Client: Which surface of the target does this nanobody cover?

Consultant: It is modelled across strands, helices and neighbouring loops of 2-amino-4-hydroxy-6-hydroxymethyldihydropteridine diphosphokinase from Bacillales. All structures and binding outcomes here are computed rather than measured.

Client: The target sequence is: MVQAYLGLGSNIGNRYKQLMQAIDILDHFDGIKVTQVSPIYETAPVGYTEQPQFLNLCVEINTQLTPRELLNCCLETEKQLHRVREVRWGPRTLDVDILLYGDDIIELDQLTIPHPRMTERAFVLIPLNDIASTKIEPHSKQTIGNLVKADDSVKKYKQ

The starting nanobody is: QWQLVESGGGLVQAGGSLRLSCTASGFRVKNENMGWYRQTAGNEREWVAFIRYYGGTYYADSVEGRFTISRDNAKNTVYLQMNSLKPEDTAVYYCAAADRGFGGPYDPKYWGQGTPVTVSS

Numbering runs sequentially along each chain, with no antibody scheme. How does the binder's Tyr54→Asn mutant stack up against the start?

Consultant: It is predicted to come out ahead, and becomes the baseline, our best design so far. In CDR2, tyrosine lies against the target's Leu71 and Leu75 and hydrogen-bonds to Glu78. Asparagine keeps only Leu71, but neighbouring binder Tyr53 gains a hydrogen bond to target Asp97. The smaller residue may let the loop settle better.

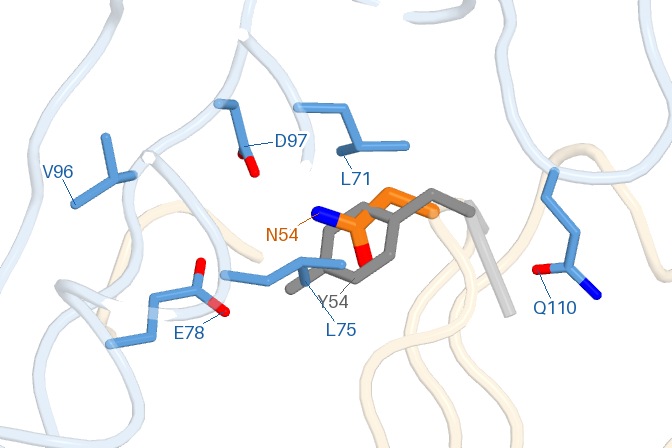
Tyr54→Asn, with the old side chain gray, the new one orange, and target residues including Leu71, Leu75 and Glu78 blue. Each close-up shows one of several predicted models, with close polar atoms joined by dashes; the description keeps to bonds found in a majority of the models.

Client: Is Asn31→Tyr neutral as far as binding goes?

Consultant: No, it is predicted to be beneficial, and is kept. This CDR1 position retains target Pro116, while the ring also reaches Thr112 and Glu107, hydrogen-bonding to the latter. Binder Lys30 adds a salt bridge to that glutamate. Tyrosine's broad face and polar tip seem to suit this mixed patch.

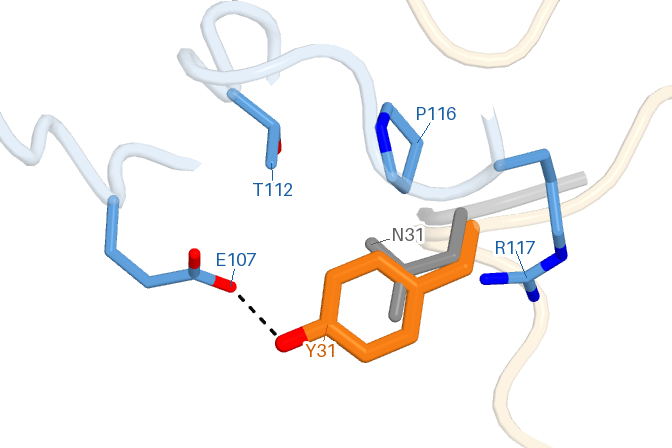
Asn31→Tyr beside target Glu107, Thr112 and Pro116.

Client: Should I prioritize Ala98→Met when choosing which binders to make?

Consultant: There is no particular reason to; predicted binding is about the same, so the baseline stands. Neither side chain at this CDR3 position makes lasting contact with the target.

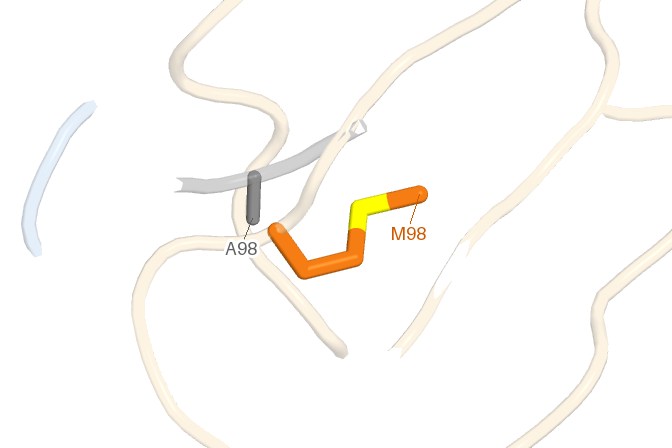
Ala98→Met, with no target residue near enough to show.

Client: What does Tyr31→Lys do to the strength of the complex?

Consultant: It is expected to weaken it, so tyrosine stays. Lysine gives up target Glu107 and Thr112 and only grazes Pro116 and Arg117. A positive charge apparently cannot replace the ring's fit, even with a glutamate nearby.

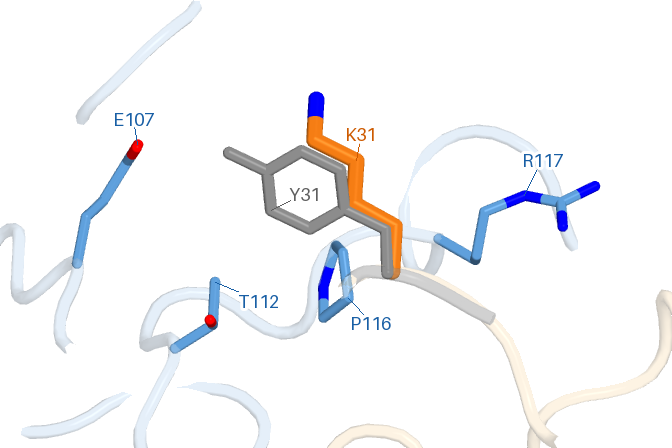
Tyr31→Lys with target Glu107, Thr112, Pro116 and Arg117.

Client: How does the binder's Asp107→Glu compare with the baseline?

Consultant: It comes out ahead on predicted binding and is carried forward. Aspartate merely skims target Val46, Gly47 and Tyr48, whereas glutamate rests against Trp89. The extra methylene may provide the reach to that ring.

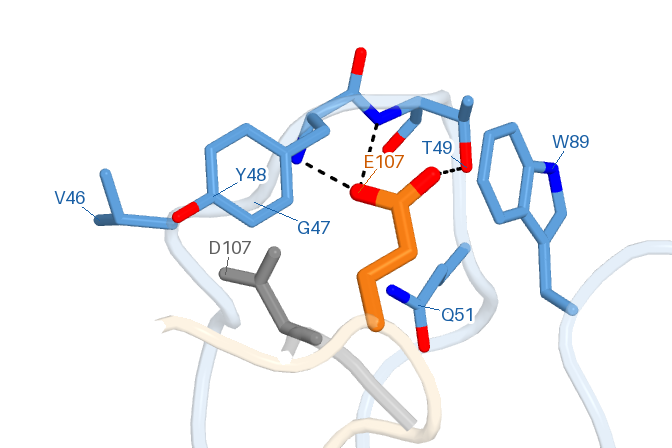
Asp107→Glu near target Val46, Tyr48 and Trp89.

Client: Is the combination of Tyr31→Asp, Phe102→Ile and Glu107→Asp neutral?

Consultant: No, it is computed to be detrimental, and is dropped. Binder Asp31 puts a negative charge beside target Glu107, where tyrosine has a hydrogen bond, and binder Asp107 loses Trp89. Ile102 keeps target Phe123 and Val124 but trades Gly7 and Leu99 for His115 and Met118. Repulsion is a plausible cost, though no single swap can be blamed.

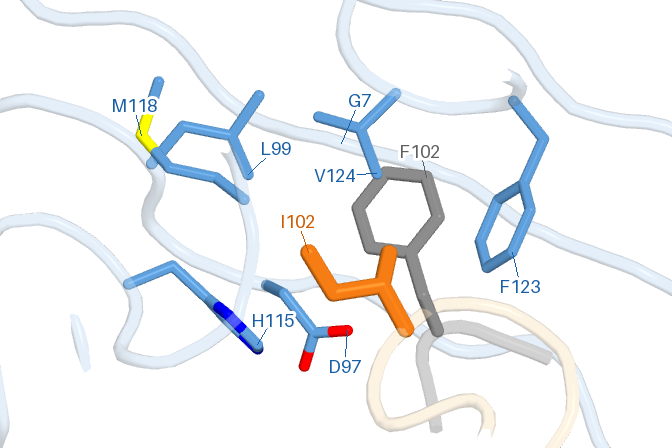
Phe102→Ile among target Leu99, His115, Met118 and Phe123.

Client: Does a mutant with Arg28→Thr, Ala98→Met and Phe102→Asp deserve priority?

Consultant: Yes, predicted binding rises, and all three swaps enter the baseline. Position 28 has no stable contact either way, Met98 now meets target Pro91, and Asp102 abandons phenylalanine's largely hydrophobic contacts. The binder shifts, bringing its Phe50 onto target Thr93 and its Tyr58 into a hydrogen bond with the Leu94 backbone. The new seating may outweigh the lost packing, but the credit belongs to the set.

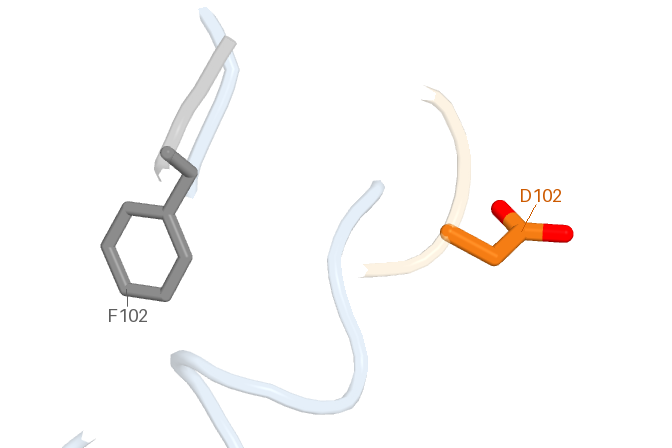
Phe102→Asp, with the old binder overlaid on the new pose and no target residue near enough to show.

Client: What do Gly55→Ile, Gly104→His and Tyr106→Met together do to the complex?

Consultant: They weaken it greatly in the prediction, and none is kept. Ile55 gains target Gln110, and His104 meets Phe54 and Phe123. However, Met106 loses tyrosine's hydrogen bond to target Asp95 and its seat on Phe54, Pro91 and Thr93, lying instead toward Asn11 and Trp89 as the binder moves. Losing either the ring or the flexible glycines could be responsible.

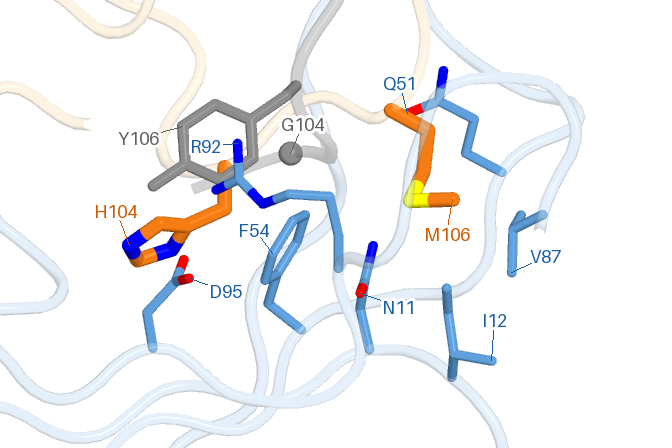
Tyr106→Met and Gly104→His with target Asn11, Phe54, Arg92 and Asp95.

Client: Where does Arg100→Trp stand against the baseline?

Consultant: Behind it in predicted binding, so arginine remains. Arginine lies against target Phe54 and Phe123 and hydrogen-bonds to Asn56. Tryptophan keeps Phe123 but otherwise turns to His115, Arg117 and Arg121. A flexible chain with a polar end seems to fit better than a rigid ring.

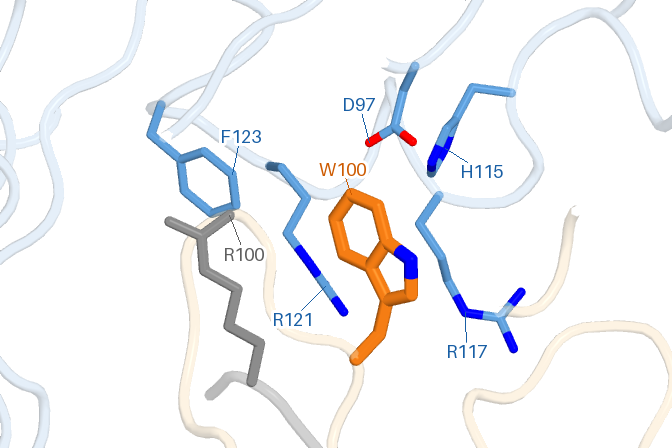
Arg100→Trp near target His115, Arg117, Arg121 and Phe123, with the old binder overlaid on the new pose.

Client: Are Tyr58→Ser, Gly103→Tyr and Pro105→Tyr neutral when combined?

Consultant: No, they are predicted to be highly detrimental, and are discarded. Ser58 loses the hydrogen bonds to target Glu78 and the Leu94 backbone, along with packing against His82 and Thr93. The new CDR3 tyrosines only brush the target, whereas Pro105 sits against Thr49 and Gln51. The swaps' separate costs are unclear from this mutant.

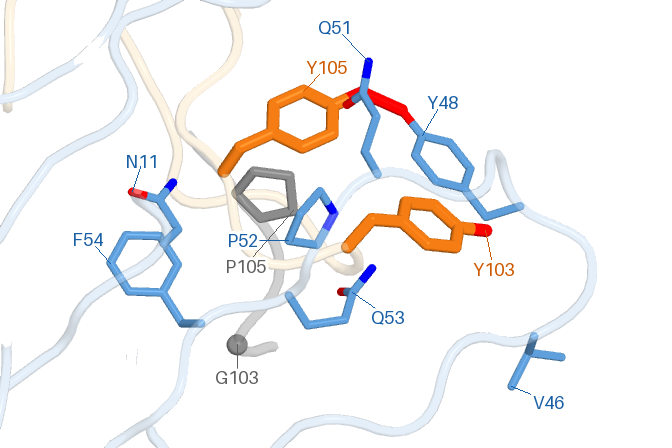
Pro105→Tyr and Gly103→Tyr near target Val46, Gln51, Gln53 and Phe54.

Client: Should I prioritize Gly103→Tyr alone?

Consultant: No, modelled binding falls, and the baseline holds. Glycine hardly contacts the target, and tyrosine does reach Val46. Elsewhere, though, binder Phe50 loses target Thr93 and binder Tyr58 loses its bond to Leu94, suggesting that bulk here disturbs the wider fit.

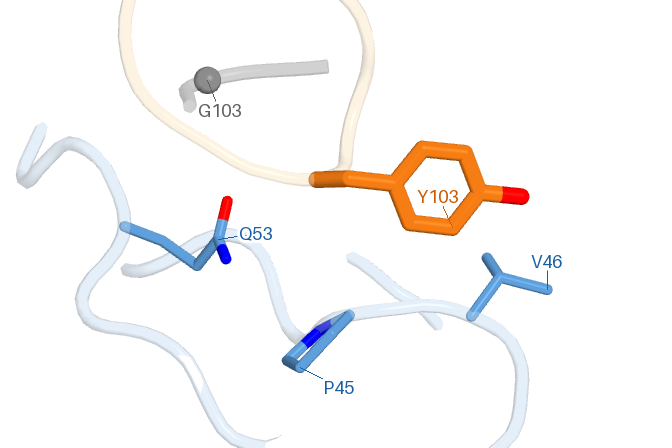
Gly103→Tyr beside target Pro45, Val46 and Gln53, with the old binder overlaid on the new pose.

Client: And how does Gly103→Ile affect the strength of the complex?

Consultant: It is predicted to weaken it sharply, so glycine stays. Isoleucine finds target Phe123, but the binder's framework loses contacts with Val87, Pro91 and Thr93. Since aromatic and branched replacements both do worse, this position probably needs glycine's small size or backbone freedom.

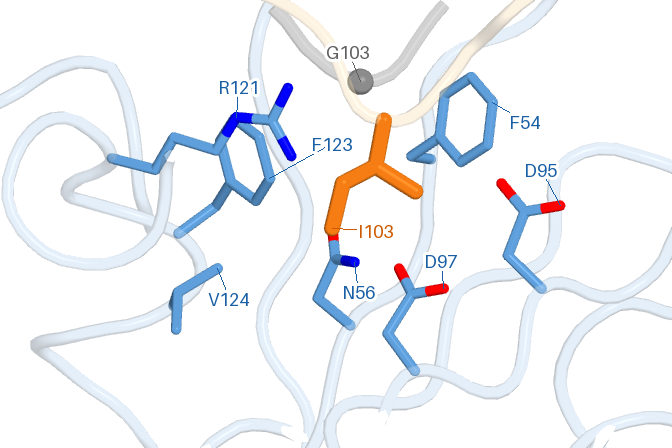
Gly103→Ile near target Phe54, Asn56 and Phe123, with the old binder overlaid on the new pose.

Client: How does a mutant with Arg52→Lys, Asn54→Tyr and Asp102→Ile stack up?

Consultant: It is predicted to fall far behind the baseline, and is set aside. Local contacts do not explain this well. Lys52 keeps the salt bridges to target Glu78, Asp95 and Asp97, while Tyr54 adds Leu75 and Ile102 adds Met118 and Val124. Binder Tyr53 does lose its bond to Asp97, echoing the earlier preference for Asn54, but the swaps cannot be separated.

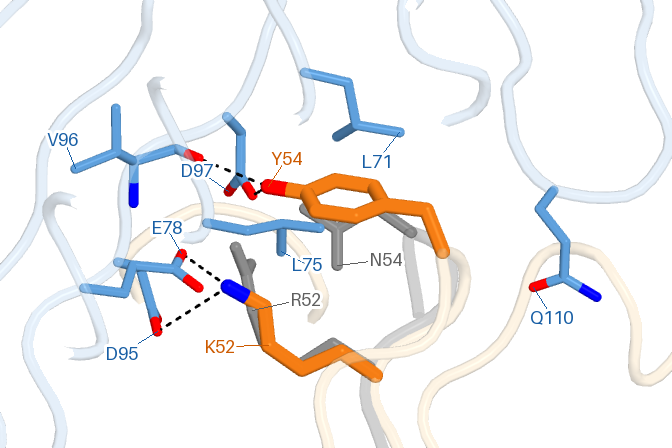
Asn54→Tyr and Arg52→Lys with target Leu75, Glu78, Asp95 and Asp97.

Client: Is Arg52→Tyr a neutral swap?

Consultant: No, the predicted loss is large, and arginine is retained. Tyrosine touches and hydrogen-bonds to target Arg92 but forfeits the salt bridges to Glu78, Asp95 and Asp97. That acidic cluster very likely needs a positive partner.

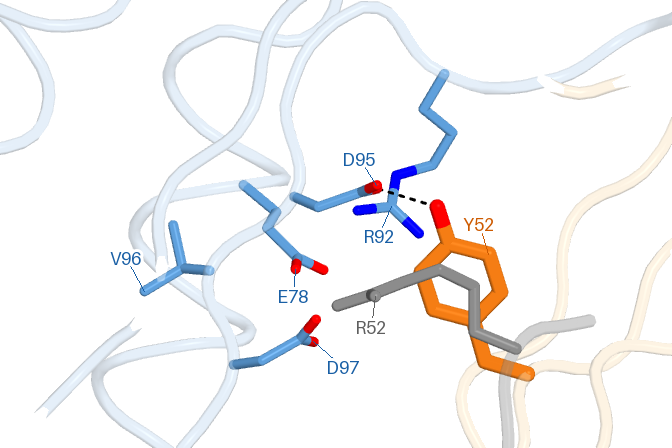
Arg52→Tyr among target Glu78, Arg92, Asp95 and Asp97.

Client: Is Asp102→Thr worth prioritizing?

Consultant: Not especially; expected binding is roughly unchanged, and aspartate stays. Both residues only skim target Thr43 and Phe123, so in this pose either small polar side chain seems tolerated.

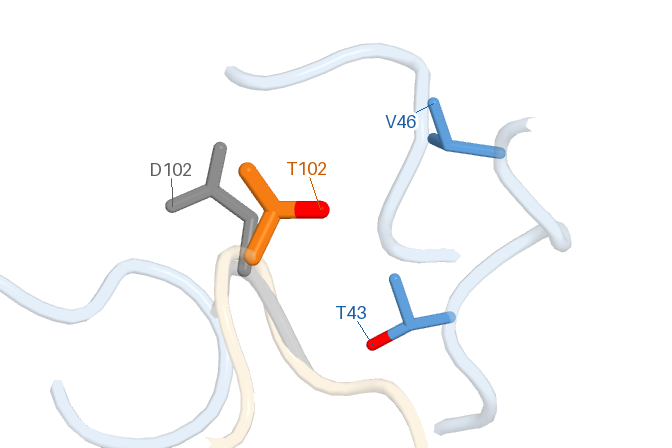
Asp102→Thr near target Thr43 and Val46.

Client: What does Glu32→Asp do to the complex?

Consultant: It weakens it in the prediction, so glutamate is kept. Both form a salt bridge with target Arg117, but with aspartate, binder Phe50 loses target Thr93 and binder Pro105 loses Thr49. Holding the bridge with a shorter chain may pull the binder out of place.

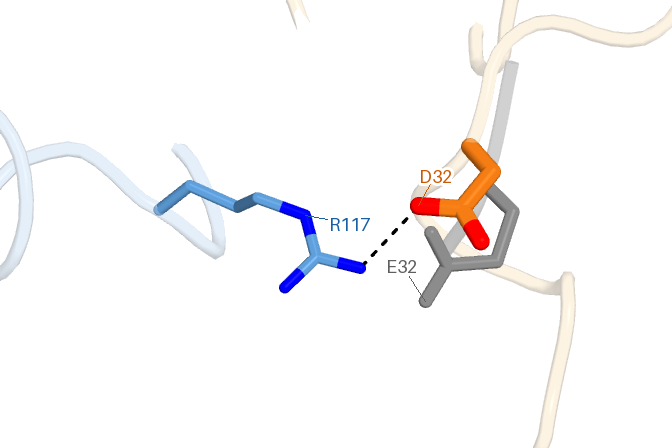
Glu32→Asp beside target Arg117.

Client: Which design is best overall?

Consultant: The one carrying Arg28→Thr, Asn31→Tyr, Tyr54→Asn, Ala98→Met, Phe102→Asp and Asp107→Glu. It is predicted to bind far better than the start, with a confidently modelled interface.

Its sequence is: QWQLVESGGGLVQAGGSLRLSCTASGFTVKYENMGWYRQTAGNEREWVAFIRYNGGTYYADSVEGRFTISRDNAKNTVYLQMNSLKPEDTAVYYCAAMDRGDGGPYEPKYWGQGTPVTVSS

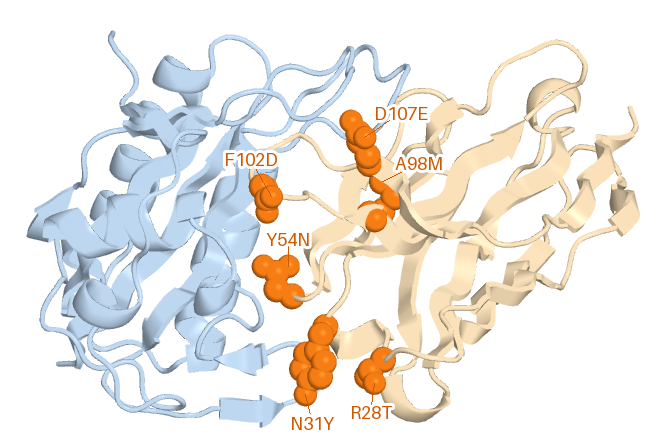
The final complex, with the target pale blue, the binder pale orange and side chains that differ from the start as orange spheres.

Client: So what does this target want from a binder?

Consultant: The predictions favor a positive Arg52 facing the target's acidic Glu78, Asp95 and Asp97, flanked by binder Tyr53 and a compact Asn54. In CDR1, they favor Tyr31 against target Glu107 and Pro116, and the longer acid, Glu32, opposite Arg117. Binder Tyr58 and Tyr106 combine ring packing with hydrogen bonds, though neither is changed in isolation.

In CDR3, they prefer Arg100 against target Phe54 and Phe123, and accept a small polar residue at 102. Glutamate is preferred at binder position 107, where it finally hydrogen-bonds to target Thr49.

They argue against bulk at 103, tryptophan at 100, lysine at 31 and losing the charge at 52. A new local contact often fails to improve predicted binding when the binder's Trp47 and Phe50 slip from the target's Val87 to Thr93 stretch.